# Fitting a minibinder to a bacterial tyrosine phosphatase domain protein

The chemical problem at this site is how to cover a mixed surface with a helical binder. The target, a bacterial protein containing a tyrosine-specific phosphatase domain, presents greasy helical patches beside loops rich in glycine and tyrosine, with hydroxyls and positive charges nearby. A binder has to bury the nonpolar parts without stranding the polar ones.

Target sequence: MKVVTFLSQAEAERMTPTPGSAIISITDPDKPLAALPRWESVYRESFFDGGYSESTIKAMKGAFRLNYASYICSGQARKLASHIDDLVAAGREEIFVHCYFGESRSGAVAKYLQDKHGYTPNKEIRKPNRTVYELLTDPDKYEPLIQSLETQDISPERSLLSKIWYWVLVAAGVKR

Starting minibinder, 75 residues: SERRRELEARFRELLRQMQEAENEEEFKRIMRKLAVLIKEYERAGIGIALELIKQLFKAIIDFMYRMEERERERQ

The binder meets the target with its second and third helices. Nobody has measured binding here, so every structure and outcome below is a computed prediction. Each round makes one or two swaps in the working design, meaning the best one so far, and is judged against it.

## Round 1: I60Y

Against the target, the I60Y variant is predicted to perform better than the starting design. Binder I60, on helix 3, only grazes the target's M60 and W167. Tyrosine packs against both and also reaches target A171, while the contacts of binder K28, M31 and R32 shift toward the target's C-terminus.

The likely explanation is reach: a long, flat ring can lie against methionine and tryptophan across a gap that isoleucine hardly spans. I60Y joins the working design.

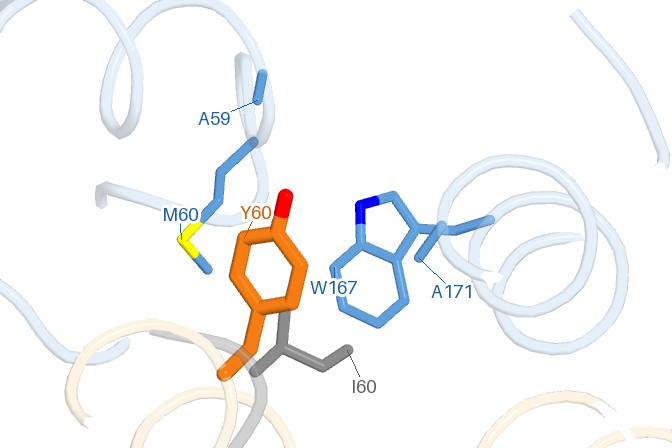
I60Y beside target A59, M60, W167 and A171, with the old side chain in gray, the new one in orange and target residues in blue. The close-ups each come from a single predicted structure, whose polar contacts are dashed; only those that persist from model to model count as bonds in the text.

## Round 2: K58A

K58A is likely to be very detrimental to binding, and the model no longer places the binder with confidence. In the working design, K58 on helix 3 packs against target F48 and makes a backbone hydrogen bond with target Y71.

Lysine has a useful stretch of hydrocarbon beneath its charge. Alanine offers neither length nor charge, and either loss could matter beside these aromatic loop residues. K58 stays.

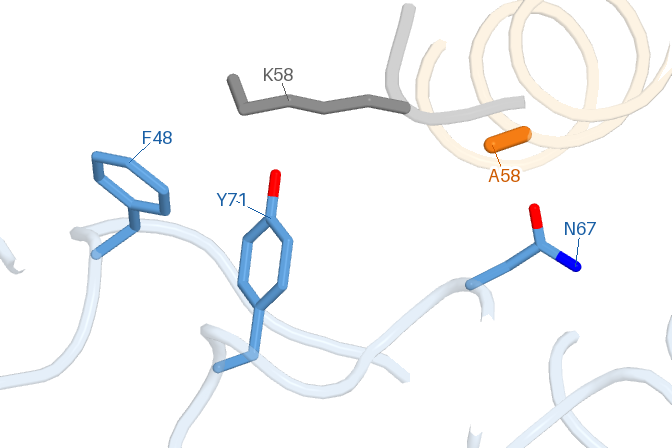
K58A with target F48, N67 and Y71.

## Round 3: E42M and R72E

For E42M with R72E, the predicted effect is strongly unfavorable, and no reliable complex emerges. Binder E42, on helix 2, rests against target L161. Binder R72, on helix 3, packs against target R130 despite their like charges.

On paper both swaps look sensible, since methionine suits a leucine and glutamate could pair with an arginine. The contacts do not explain the result, and neither swap can be blamed alone. Both are dropped.

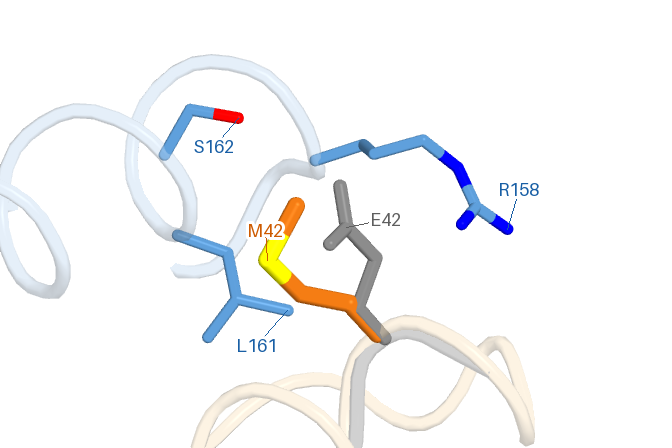
E42M near target R158, L161 and S162.

## Round 4: L34F and Y65L

Grafting L34F and Y65L onto the working design is predicted to loosen its grip severely, leaving the binding mode uncertain. Binder L34, on helix 2, touches target V168. Binder Y65, on helix 3, lies over target G50, G51 and R130 and hydrogen bonds to the R130 backbone.

Glycines leave the backbone exposed, making a good seat for a flat ring, which branched leucine may cover poorly. Phenylalanine could also crowd position 34, so the cause is unresolved. Neither swap is kept.

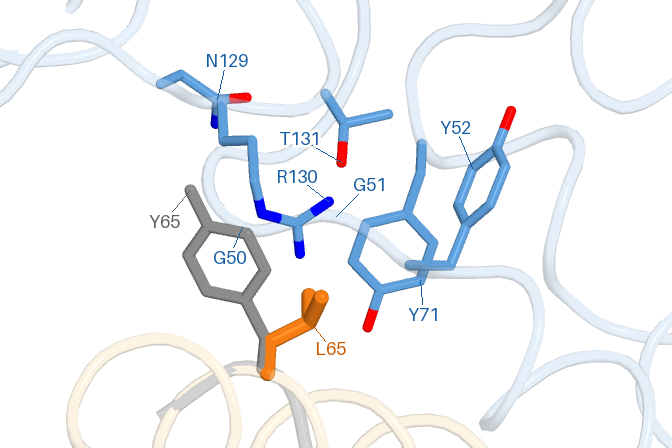
Y65L among target G50, G51, Y52, Y71 and R130.

## Round 5: Y65S

Against the target, the Y65S variant is expected to perform far worse than the working design. Serine makes a hydrogen bond to the target's G51 backbone, but the tyrosine's packing and its bond to R130 are gone. Binder E69 also loses its salt bridge with target R130, and binder I61 loses contact with target F64.

This swap isolates position 65 and suggests that a hydroxyl cannot stand in for the ring. The tyrosine may also help hold R130 where E69 can reach it. Y65 stays.

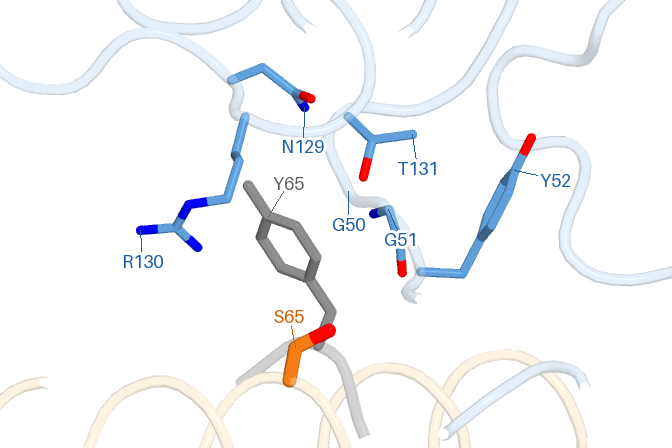
Y65S with target G50, G51, Y52 and R130.

## Round 6: K58R and Y65W

K58R with Y65W is likely to be beneficial for binding, relative to the working design. Binder R58 keeps the lysine's contact with target F48 and adds packing on target A69 and Y71. Binder W65 covers target G51, Y52 and R130, giving up G50. Further along the interface, binder L50, I53 and K54 all gain packing on target Y68.

Several hydrogen bonds disappear, including those of the old lysine and tyrosine and one from binder D62 to target Y71. Broader packing by the flat guanidinium and indole groups plausibly outweighs them, though the credit cannot be divided. Both swaps are carried forward.

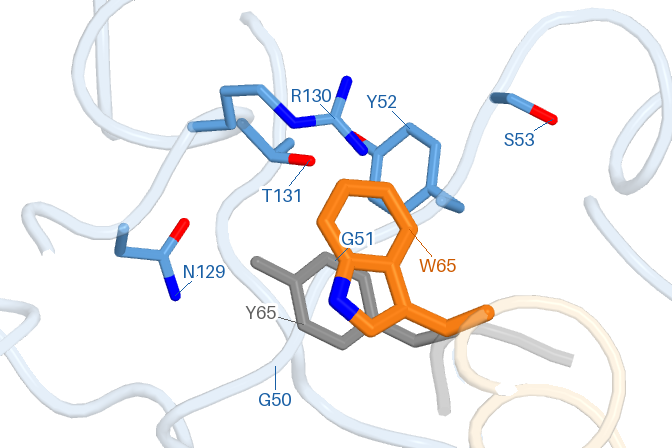
Y65W with target G50, G51, Y52, S53 and R130.

## Round 7: E42I and E69W

The forecast for E42I with E69W is strongly unfavorable, with no dependable placement of the binder. Before the swaps, binder E42 touches target L161, and binder E69, on helix 3, forms the salt bridge with target R130.

Tryptophan cannot supply that negative charge and adds bulk one turn from W65. Isoleucine, branched close to the backbone, is also a less comfortable helix residue than glutamate. Either could contribute, and both glutamates stay.

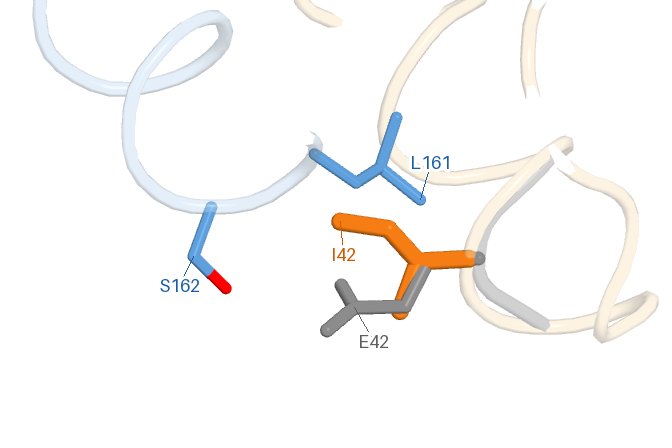
E42I near target L161 and S162.

## Round 8: K28R

Grafting K28R onto the working design leaves its predicted grip about the same. Arginine on helix 2 packs against target A172 just as lysine does, while binder M31 loses a contact with target W167.

Both side chains are long and positive, and a small alanine seems to offer the guanidinium nothing extra. The working design keeps K28.

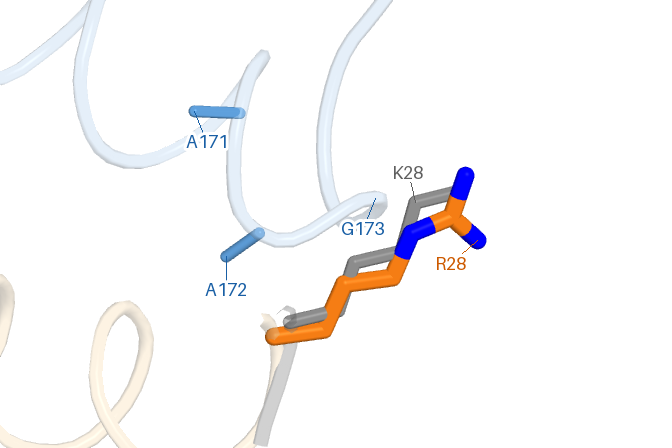
K28R beside target A171, A172 and G173.

## Round 9: I61N

Against the target, the I61N variant is predicted to perform far worse than the working design, and its docking becomes uncertain. Binder I61 sits in the middle of helix 3's contact face, packed against target T56, M60 and Y71.

Asparagine is not much smaller, but its amide needs hydrogen bond partners. Putting it in this largely nonpolar spot probably costs both packing and hydration. I61 stays.

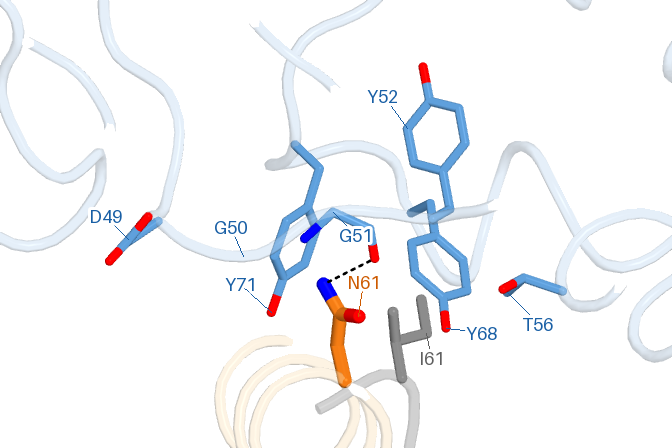
I61N with target G51, Y52, T56, Y68 and Y71.

## Round 10: R70E

R70E is likely to be neutral for binding. Position 70 is on helix 3, but neither arginine nor glutamate makes a lasting contact with the target.

Even a charge reversal seems to matter little when the side chain has no partner across the interface. The swap is not adopted.

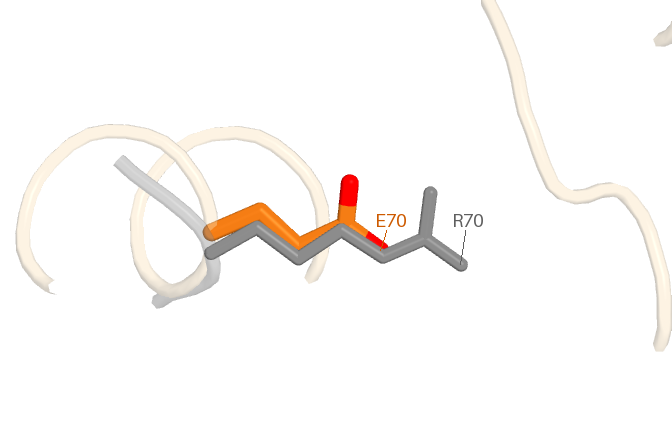
R70E, with no target residue close enough to draw.

## Round 11: K54V and E69Y

For K54V with E69Y, the computed effect is strongly unfavorable, and the model cannot settle on a convincing complex. Binder K54, on helix 3, normally packs against target Y68, and valine may be too short to do so. Tyrosine at binder position 69 removes the acid that pairs with target R130.

As in round 7, an aromatic replacement for E69 accompanies a large loss. That points toward the salt bridge, although a second swap clouds the reading both times. Neither change is kept.

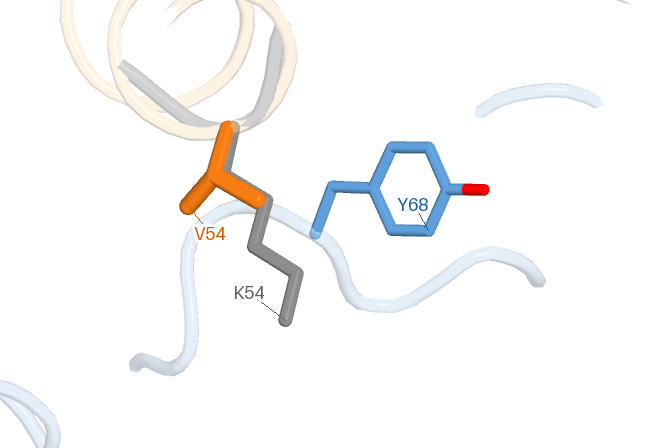
K54V beside target Y68.

## Round 12: W65K

Grafting W65K onto the working design is expected to weaken its grip drastically, with no trustworthy pose remaining. The swap removes the indole that covers target G51, Y52 and R130 and puts a flexible, positive chain near that arginine.

Charge repulsion may contribute, but uncharged serine also fares badly here, as does the pair containing leucine. The simplest shared explanation is that position 65 needs an aromatic face. W65 stays.

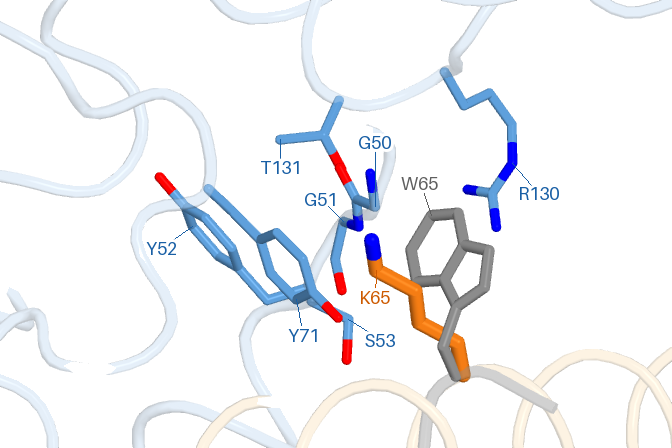
W65K among target G51, Y52, Y71 and R130.

## Round 13: I38L and M64S

Against the target, the variant with I38L and M64S is predicted to perform worse than the working design. On helix 2, L38 keeps the isoleucine's contacts with target L161, W165 and V168 and adds I164. On helix 3, S64 only brushes target T56, where methionine packs against it.

Binder E68 gains a hydrogen bond to target S55, and binder E73 a salt bridge with target K127, yet these do not rescue the variant. Lost packing at position 64 is a plausible cause, though it is not tested alone. Both swaps are dropped.

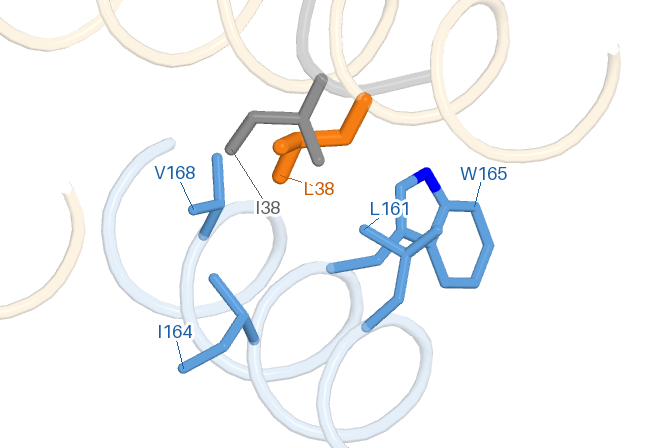
I38L with target L161, I164, W165 and V168.

## Round 14: K28Y and R58Q

K28Y with R58Q is likely to be highly detrimental to binding, and the binder's position is no longer well defined. In the working design, K28 touches target A172, while R58 spans target F48, A69 and Y71.

Glutamine is shorter than arginine and uncharged. Together with K58A, this suggests that position 58 wants a long, positive side chain, but the tyrosine at 28 may share the blame. K28 and R58 stay.

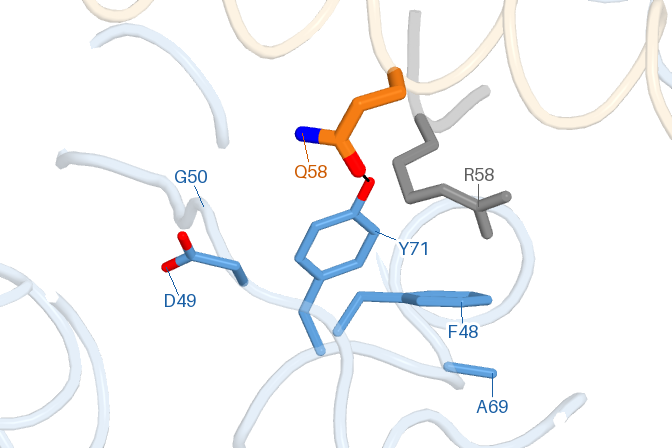
R58Q with target F48, D49, G50, A69 and Y71.

## Round 15: R32E and I53L

The prediction for R32E with I53L is favorable. On helix 2, E32 gives up the arginine's contact with target V174 and finds no steady replacement. On helix 3, L53 keeps the contact with target Y68 but loses I164. Elsewhere, binder F57 gains packing on target A69, binder E68 gains a hydrogen bond to target S55, and binder I38 loses target V168.

The swapped residues' own contacts do not explain the gain. A small reseating of helix 3 might, but neither swap can be credited separately. Both are kept.

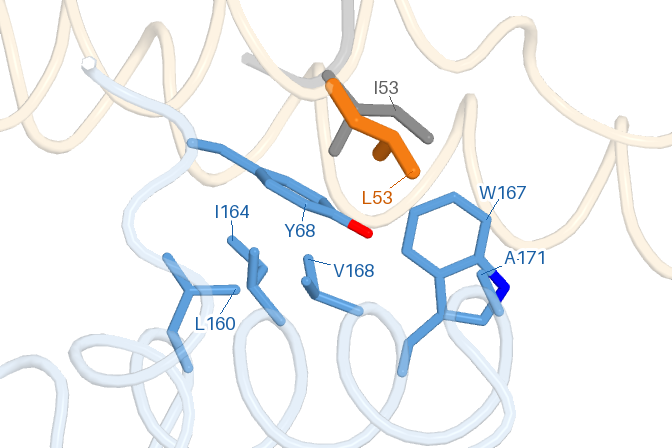
I53L with target Y68, L160, I164, W167 and V168.

## What this target wants from a binder

The best design overall carries R32E, I53L, K58R, I60Y and Y65W. It has a confidently modelled interface and is predicted to bind far better than the start.

Final sequence: SERRRELEARFRELLRQMQEAENEEEFKRIMEKLAVLIKEYERAGIGIALELLKQLFRAYIDFMWRMEERERERQ

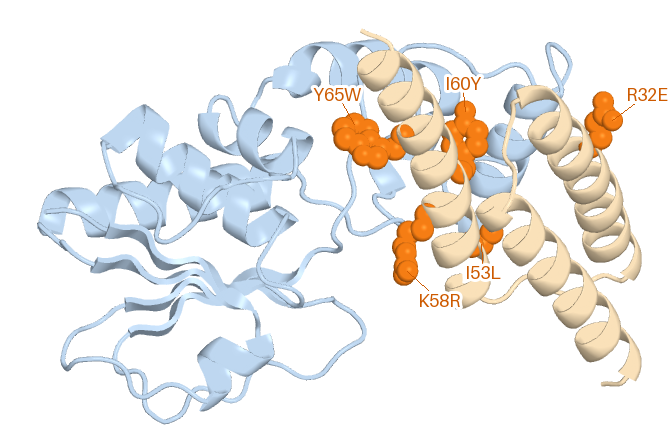
The whole final complex, with the target in pale blue, the binder in pale orange and side chains that differ from the start as orange spheres.

The predictions favor an interface carried mainly by helix 3. At its center, binder F57 packs on target M60, A63, L66, Y68 and A69. Next to it, position 61 needs a nonpolar side chain such as isoleucine, and position 60 does better with tyrosine against the target's methionine. Binder L50, L53 and K54 gather around target Y68, while helix 2 contributes I38 against target I164.

Over the loops, the favored residues are a long, positive side chain at binder position 58, against target F48 and Y71, and a broad aromatic at 65, against target G51, Y52 and R130. Binder E68 hydrogen bonds to target S53 and S55, and binder E69 pairs with target R130, although the case for keeping E69 rests on paired swaps.

The predictions argue against shortening position 58, making 61 polar or removing the ring at 65. They also caution against trading packing for extra polar contacts. Arginine at 28 and glutamate at 70 are tolerated, with no expected gain in binding.